# Designing a minibinder for a DinB family protein

The binder covers a surface of helices and loops on a DinB family protein from Chloroflexota, where acidic side chains lie among aromatic and basic ones.

Target sequence: MSTLWTNLAHPLPGYTPSLAMALWQLEDSRRRTLRWLATVDPALVDWEPGGGEAVNTLGTLLYHIGAIEIDWVFSDILQTGFPADIDRIFDVDVRDESGRLSAIRGQSIDQHLHRLQVARHAVLDALRPMTETDYVRPRTMERYLVSPAWALHHLAQHEAEHRGEMMALISRAPKPPMD

Starting binder, 94 residues: GGFFQRDGALFVYEGDDDAFELSDEEAFPALFAIIRRHFRQSPGPRGVRSATRVFRAFFRLRFGIEVPEEEARREAERSRDPEYARRFAERMER

In silico complex, binder last:
């Protein structure tokens, strides 16, 4: 009996169907990020190239991925405010006054992964009661309209884009000396 | 949400990927919208601190003014009232 490669989507159980599929896409993107991070030397979490080049480090991007996820969900989609545990661990503004992502340094990769896990659990719990009609209903913000459907799609793309940025950065990091 | 300056222009953001250049007429409405967003996210003391920080950053970036923290805190808290915020903007535009 031969084993087939499987490329199937697995909507998350316990959610309305369209949201369940979008959450699978978000989880799949996270799985790919985690799989890649497992290959990265953890000492590189705050590594940056020399010479004054402005870059976002791994740590900055890992914080940022979580920060954007909780912002879209709790600020725009649900408009319920941050749960207390989320409010405690996402206390740095997304950007500094020059417009760069706020730098996050001095935390281990394991600390960053834990923050991402806490954020994801809060998001999954908060979205469980959402209905199909609410999933597509636009929210009116000061400068735009946004629906949960758009936001979840955007979050999956957002993580994938920053995963690519992290991979490109790490490809430039010093390698161990040859034997 | 917050404000930053790039190439001499003031920008506002709510999500990280989208930031919008502000005209002079848009600046105070945007300030008070972002302050309200901070209080919606956290209505307690943490929201007071983050709204205060945003108020101070806005004045620093737009006017080059360091508003004392206590004053900024009072103004941010008062600006939760839309009528107060509107009158503030009118006074500043004179």
């Amino acid at each position: 009996m031969s084993t087939l490669w499987t490329n199937l989507a697995h909507p998350l159980p316990g959610y309305t169907p369209s949201l369940a599929m979008a959450l699978w896409q978000l989880e799949d993107s996270r799985r790919r990020t985690l799989r890649w991070l497992a290959t990265v030397d953890p000492a590189l979490v705050d590594w940056e190239p020399g010479g004054g080049e402005a870059v976002n480090t791994l740590g900055t991007l890992l914080y940022h991925i979580g920060a954007i996820e909780i912002d879209w969900v709790f600020s725009d989609i649900l408009q319920t405010g941050f749960p207390a545990d989320i409010d405690r661990i996402f206390d740095v503004d997304v950007r500094d006054e020059s417009g760069r992502l706020s730098a996050i340094r001095g935390q281990s990769i394991d600390q960053h992964l834990h923050r991402l896990q806490v954020a994801r659990h809060a998001v999954l719990d908060a979205l469980r009661p959402m209905t199909e009609t609410d999933y597509v209903r636009p929210r009116t913000m000061e400068r735009y309209l946004v629906s949960p459907a758009w936001a979840l799609h955007h979050l999956a793309q957002h993580e994938a884009e920053h995963r690519g940025e992290m991979m490109a950065l790490i490809s430039r990091a010093p390698k161990p000396p040859m034997d | 949400g917050g404000f930053f300056q790039r190439d001499g222009a003031l920008f506002v953001y709510e999500g990280d990927d989208d930031a919008f250049e502000l005209s002079d007429e848009e600046a105070f409405p945007a300030l008070f919208a972002i302050i309200r967003r901070h209080f919606r996210q956290s209505p307690g003391p943490r929201g007071v601190r983050s709204a205060t920080r945003v108020f101070r950053a806005f004045f620093r970036l737009r006017f080059g003014i360091e508003v004392p923290e206590e004053e900024a805190r009072r103004e941010a808290e008062r600006s939760r009232d839309p009528e107060y915020a509107r009158r503030f903007a009118e006074r500043m535009e004179r």

All structures and outcomes here are computed, with a model's judgment of the interface standing in for an experiment. Each candidate swaps binder residues in the baseline, the best design so far.

## Candidate 1

Loop residue Asp17 grazes target Arg95, His158 and His162. What does D17E do?

Prediction: The ranking hardly moves, and the baseline stays. Glu17 rests against target His154 but nears Glu161, so repulsion may offset the added contact.

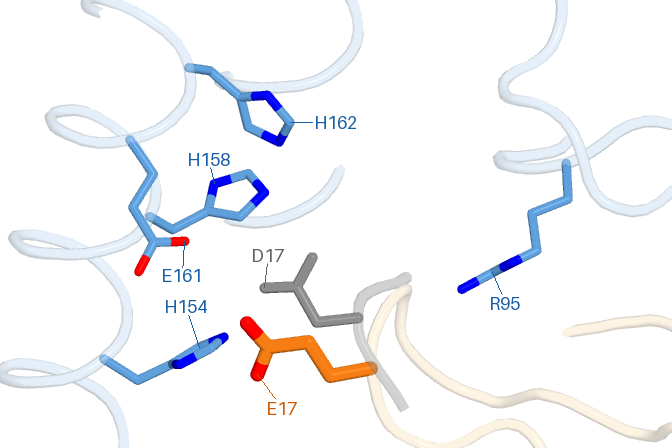
D17E, with the old side chain gray, the new one orange, and target Arg95, His154, His158, Glu161 and His162 blue. In every panel, a dashed line is a polar contact in that particular model; the discussion ignores those that don't recur across predictions.

## Candidate 2

Glu26, in helix 1, has no stable target contact. Does E26D matter?

Prediction: It ranks about level and is not kept. Asp26 also lacks a steady partner, which may explain the indifference.

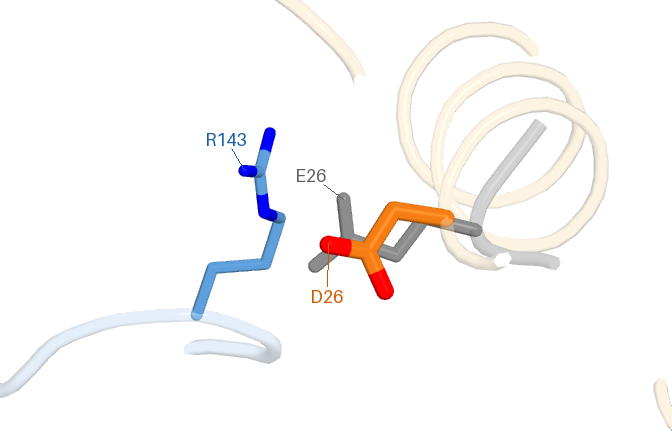
E26D with target Arg143.

## Candidate 3

Gly2, in strand 1, makes no lasting target contact. What follows from G2A?

Prediction: The swap is predicted to boost binding and enters the baseline. Ala2 meets target Arg95, and binder Asp16 gains a hydrogen bond to target Trp72, though binder Phe4 loses some packing. The added methyl may help reseat this region.

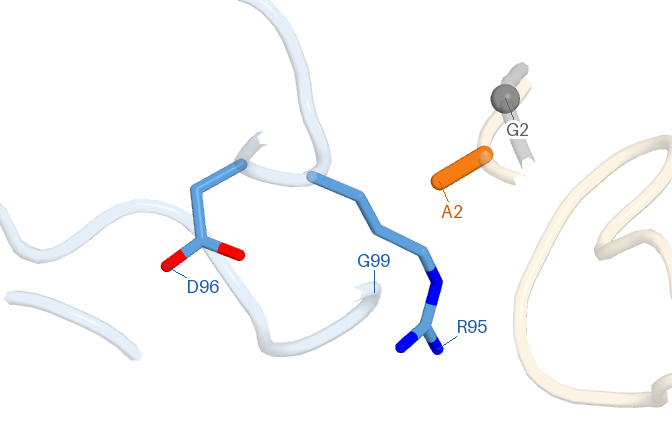
G2A with target Arg95, Asp96 and Gly99, the old binder overlaid on the new pose.

## Candidate 4

In helix 1, Arg37 forms salt bridges with target Asp71 and Asp76 and hydrogen-bonds to Tyr144, while binder His38 skims target Asp93. How do R37K and H38F fare?

Prediction: The pair ranks better and is carried forward. Lys37 keeps the bridges without the hydrogen bond, and Phe38 lies against target Asp93. Closer packing with the charge preserved may help, but neither swap is isolated.

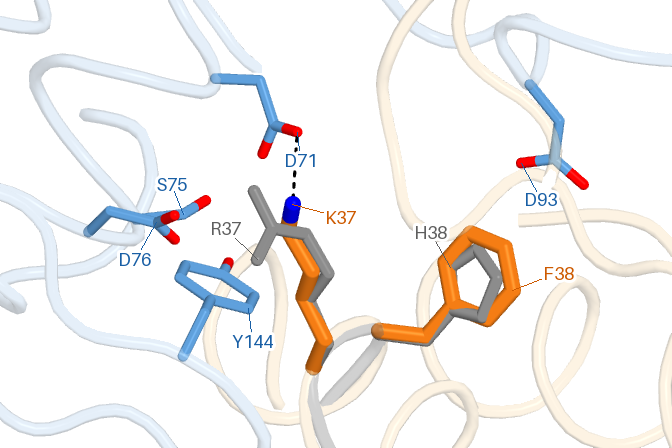
R37K and H38F with target Asp71, Asp76, Asp93 and Tyr144.

## Candidate 5

Arg53, in helix 2, bridges to target Asp93 and leans on Glu97. What happens with R53E?

Prediction: It is expected to hurt badly and is dropped. Glu53 puts negative charge beside target Asp93, probably turning attraction into repulsion.

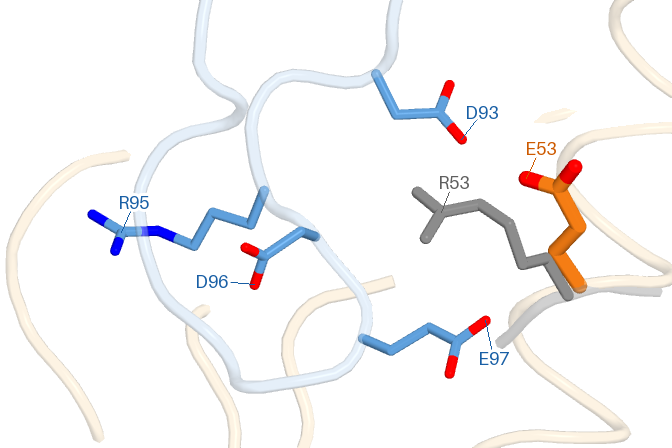
R53E with target Asp93 and Glu97.

## Candidate 6

Loop residue Leu22 grazes target Arg143. Arg40, in helix 1, bonds to target Asp76 and the Ser75 backbone. Arg46, in helix 2, bridges to target Asp87 and Asp93. What do L22I, R40M and R46Y do?

Prediction: This candidate ranks far worse, so the baseline holds. Ile22 remains marginal, while Met40 and Tyr46 merely rest against target Ser75 and Asp91, respectively. Lost salt bridges are the likely cost.

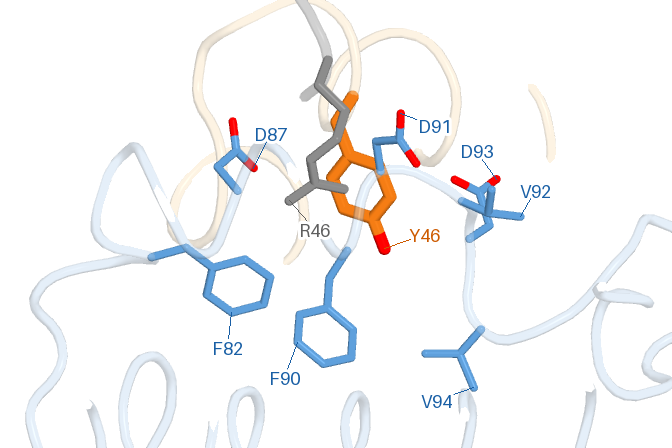
R46Y with target Asp87, Asp91 and Asp93.

## Candidate 7

Arg53 pairs with target Asp93 and contacts Glu97. How does R53Y compare?

Prediction: By the model, it is much less likely to bind, and it is discarded. Tyr53 only brushes target Glu97. Since neutral and acidic replacements both fare poorly, the salt bridge itself seems important.

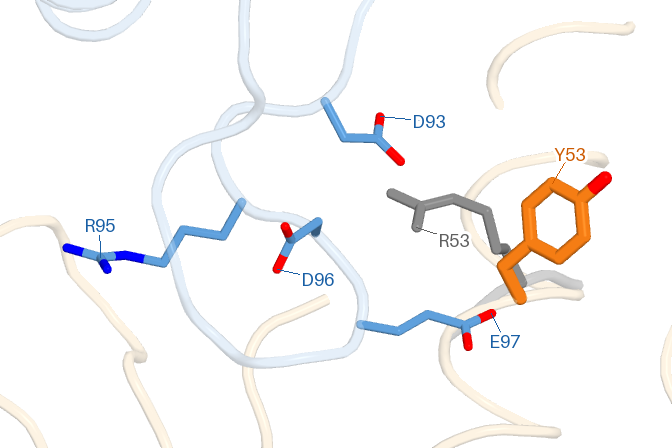
R53Y with target Asp93 and Glu97.

## Candidate 8

In helix 2, Arg49 lightly contacts target Asp91, and Ser50 hydrogen-bonds to target Asp93. What comes of R49D and S50M?

Prediction: They are predicted to diminish binding sharply and are not kept. The model cannot place the binder reliably. Adding an acid near acids and removing a hydroxyl are both plausible causes.

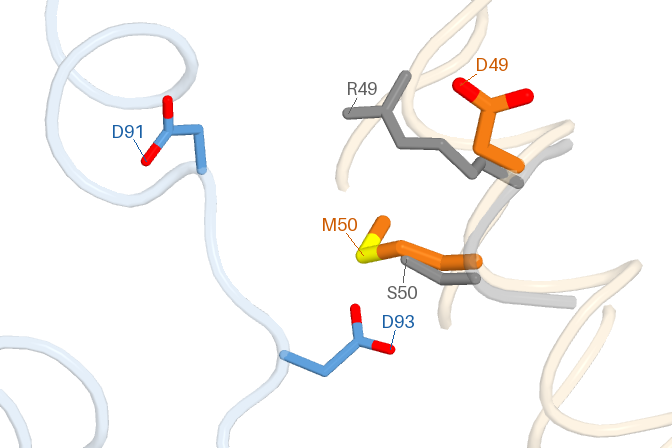
R49D and S50M with target Asp91 and Asp93.

## Candidate 9

Ala2 touches target Arg95, and Lys37 bridges to target Asp71 and Asp76. What is the effect of A2H and K37R?

Prediction: The pair ranks worse, leaving the baseline unchanged. His2 has no steady contact, whereas Arg37 keeps the bridges and hydrogen-bonds to target Tyr144. Lost packing at position 2 may be responsible, though the swaps are not separated.

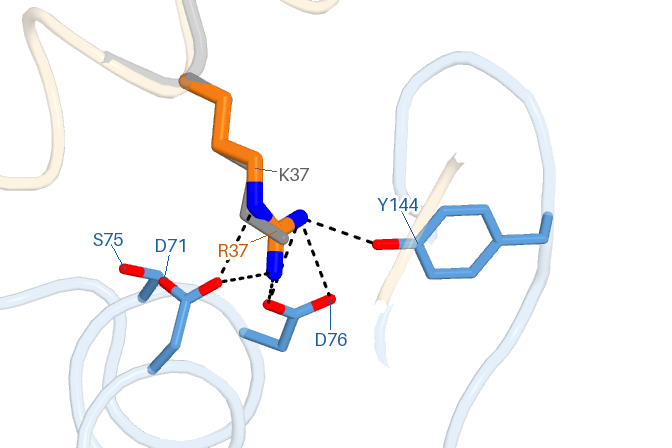
K37R with target Asp71, Asp76 and Tyr144.

## Candidate 10

Tyr13, in strand 2, lies against target Arg95 and Gly99, and Phe38 against target Asp93. Gln41, in helix 1, hydrogen-bonds to target Asp71 and, backbone to backbone, to Phe82. How do Y13E, F38H and Q41L fare?

Prediction: They are expected to hurt greatly and are dropped. No dependable binding arrangement emerges, perhaps because aromatic packing and a polar side chain are removed together.

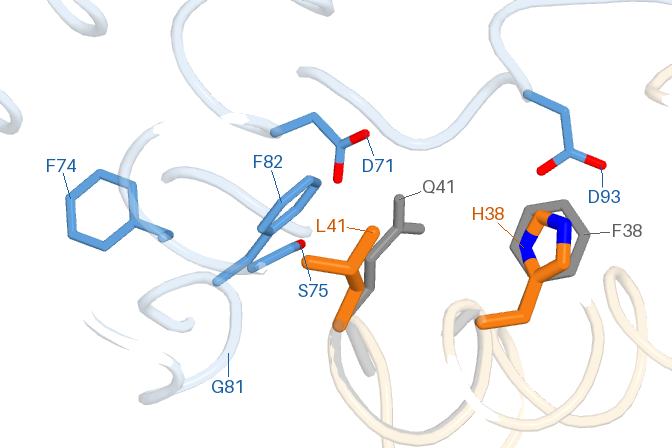
Q41L and F38H, overlaid on the earlier pose, with target Asp71, Phe82 and Asp93.

## Candidate 11

Loop residue Glu14 bridges to target Arg143. Nearby Asp16 touches target Ile68 and hydrogen-bonds to Trp72, His154 and Arg95. What do E14I and D16T do?

Prediction: Binding is less likely, by the model, and the baseline stands. Ile14 contacts target Tyr144, and Thr16 target His154. This packing apparently cannot replace the lost polar bonds.

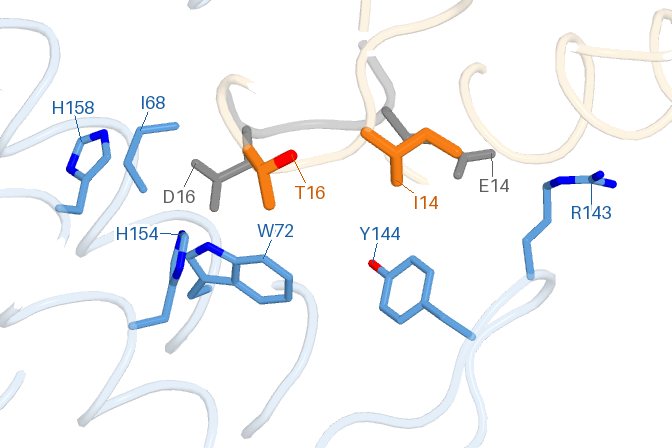
E14I and D16T with target Trp72, Arg143, Tyr144 and His154.

## Candidate 12

Among the binder's loop residues, Gly1 and Ser23 lack steady partners, and Gly15 skims target Ile68 and Asp71. What follows from G1E, G15R and S23D?

Prediction: The set ranks worse and is left behind. Glu1 nears target Asp71, Arg15 meets target Trp72 and Tyr144, and Asp23 stays unengaged. Repulsion may contribute, as may the loss of binder Lys37's bridge to target Asp76.

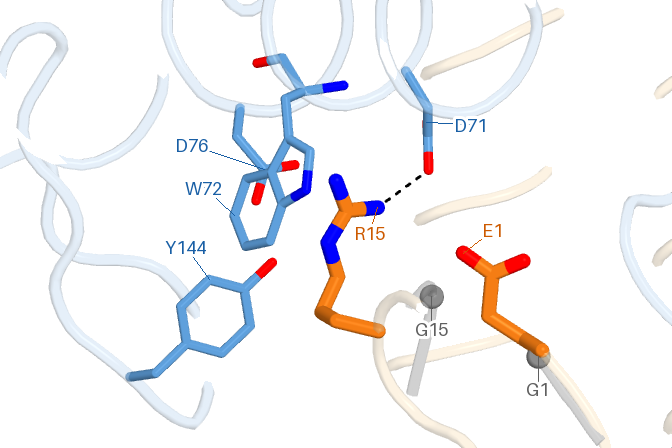
G1E and G15R with target Asp71, Trp72, Asp76 and Tyr144.

## Candidate 13

Arg40 bonds to target Ser75 and Asp76, and Ser50 to target Asp93. Ala57, in helix 2, touches target Glu97. How do R40Y, S50N and A57L compare?

Prediction: They rank far worse and are discarded. Tyr40 spreads across target Ser75 and Gln79 through Gly81, Asn50 scarcely reaches target Asp93, and Leu57 keeps its partner. Binder Arg46 also loses its bridge to target Asp93. The lost bonds to acids seem to outweigh the broader contact.

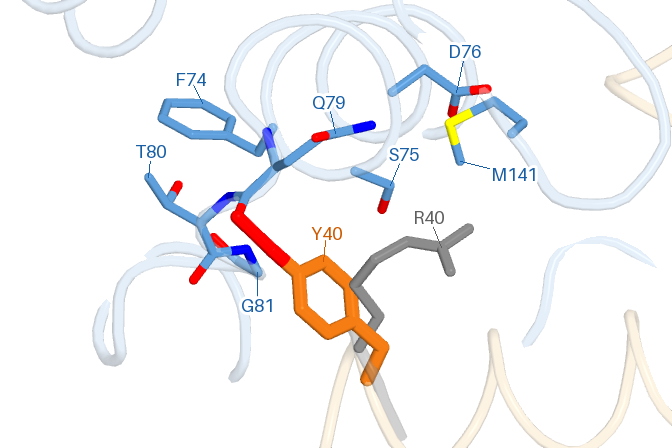
R40Y with target Ser75, Asp76, Gln79, Thr80 and Gly81.

## Candidate 14

In the current baseline, Asp17 hydrogen-bonds to target His64, His158 and His162 and bridges to Arg95. Arg60, in helix 2, pairs with target Glu97. What happens with D17Y and R60M?

Prediction: The swaps are predicted to diminish binding and are not adopted. Tyr17 lies against target His154, His158 and His162 and hydrogen-bonds to Glu161, while binder Met60 has no stable partner. Losing either charge could explain the decline.

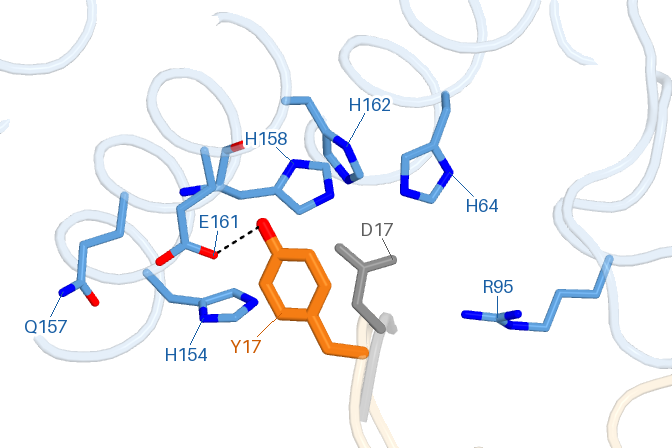
D17Y with target His64, Arg95, His154, His158, Glu161 and His162.

## Candidate 15

Asp17 bonds to target His64, His158, His162 and Arg95. Glu26 grazes target Arg143, and Phe59, in helix 2, has no steady target contact. What do D17E, E26D and F59M do?

Prediction: Together they are expected to help, and they join the baseline. Glu17 keeps the bonds and adds packing against target His158, while Asp26 and Met59 gain no contacts. D17E and E26D were each neutral on an earlier baseline, and the contacts do not settle which swap matters here.

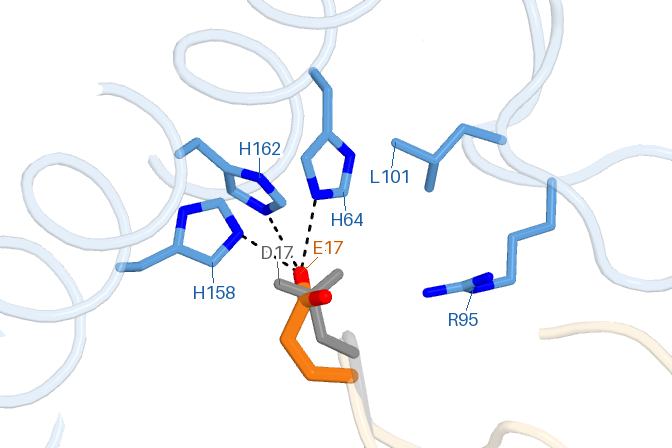
D17E with target His64, Arg95, His158 and His162.

## Candidate 16

Tyr13 rests on target Arg95 and Gly99, Glu14 bridges to target Arg143, and Arg49 brushes target Asp91. What comes of Y13D, E14W and R49A?

Prediction: The model finds binding far less likely, so the baseline stays. The binder's placement becomes uncertain, possibly through loss of the Tyr13 ring and Glu14 charge.

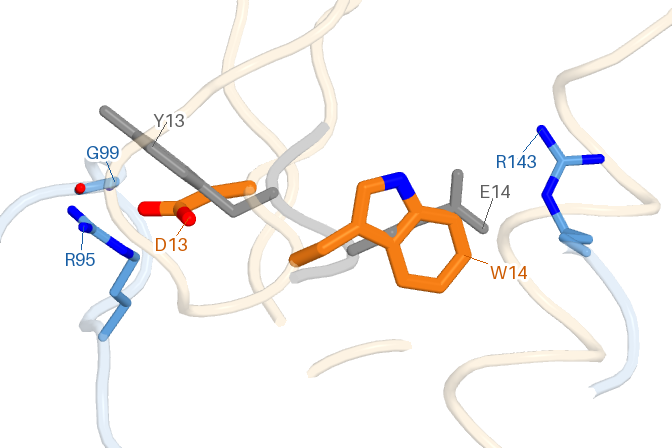
Y13D and E14W, overlaid on the earlier pose, with target Arg95, Gly99 and Arg143.

## What this target wants

The best design is candidate 15, which carries G2A, D17E, E26D, R37K, H38F and F59M. It ranks far better than the start, with a confidently predicted interface.

Final sequence: GAFFQRDGALFVYEGDEDAFELSDEDAFPALFAIIRKFFRQSPGPRGVRSATRVFRAFMRLRFGIEVPEEEARREAERSRDPEYARRFAERMER

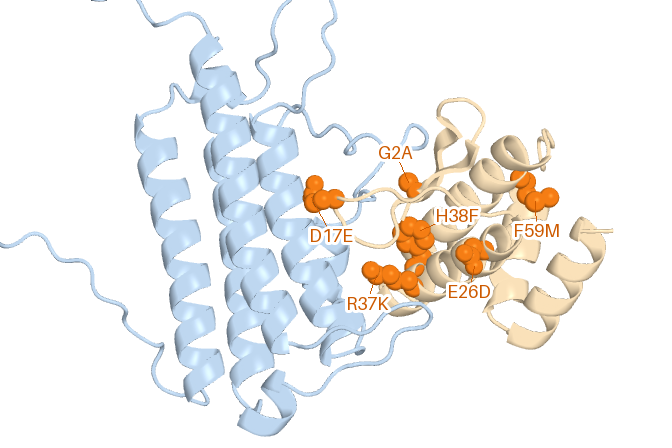
The final complex, with the target pale blue, the binder pale orange, and side chains that differ from the start as orange spheres.

The predictions favor positive side chains on the binder's helices, facing the target's acids: Lys37 toward Asp71 and Asp76, Arg40 toward Asp76, Arg46 toward Asp87 and Asp93, Arg53 toward Asp93, and Arg60 toward Glu97. The evidence is clearest for Arg53, as the others change only in combinations. Binder Gln41 and Ser50 add hydrogen bonds to this acidic surface.

In the binder's loop, they favor acids: Glu14 for target Arg143, Asp16 for target Trp72 and His154, and Glu or Asp at 17 for the target's histidine cluster and Arg95. Packing comes from the binder's small Ala2 and aromatic Tyr13 and Phe38.

They disfavor placing acids beside the target's acids and trading salt bridges for hydrophobic or aromatic bulk, even when the larger side chain touches more of the target.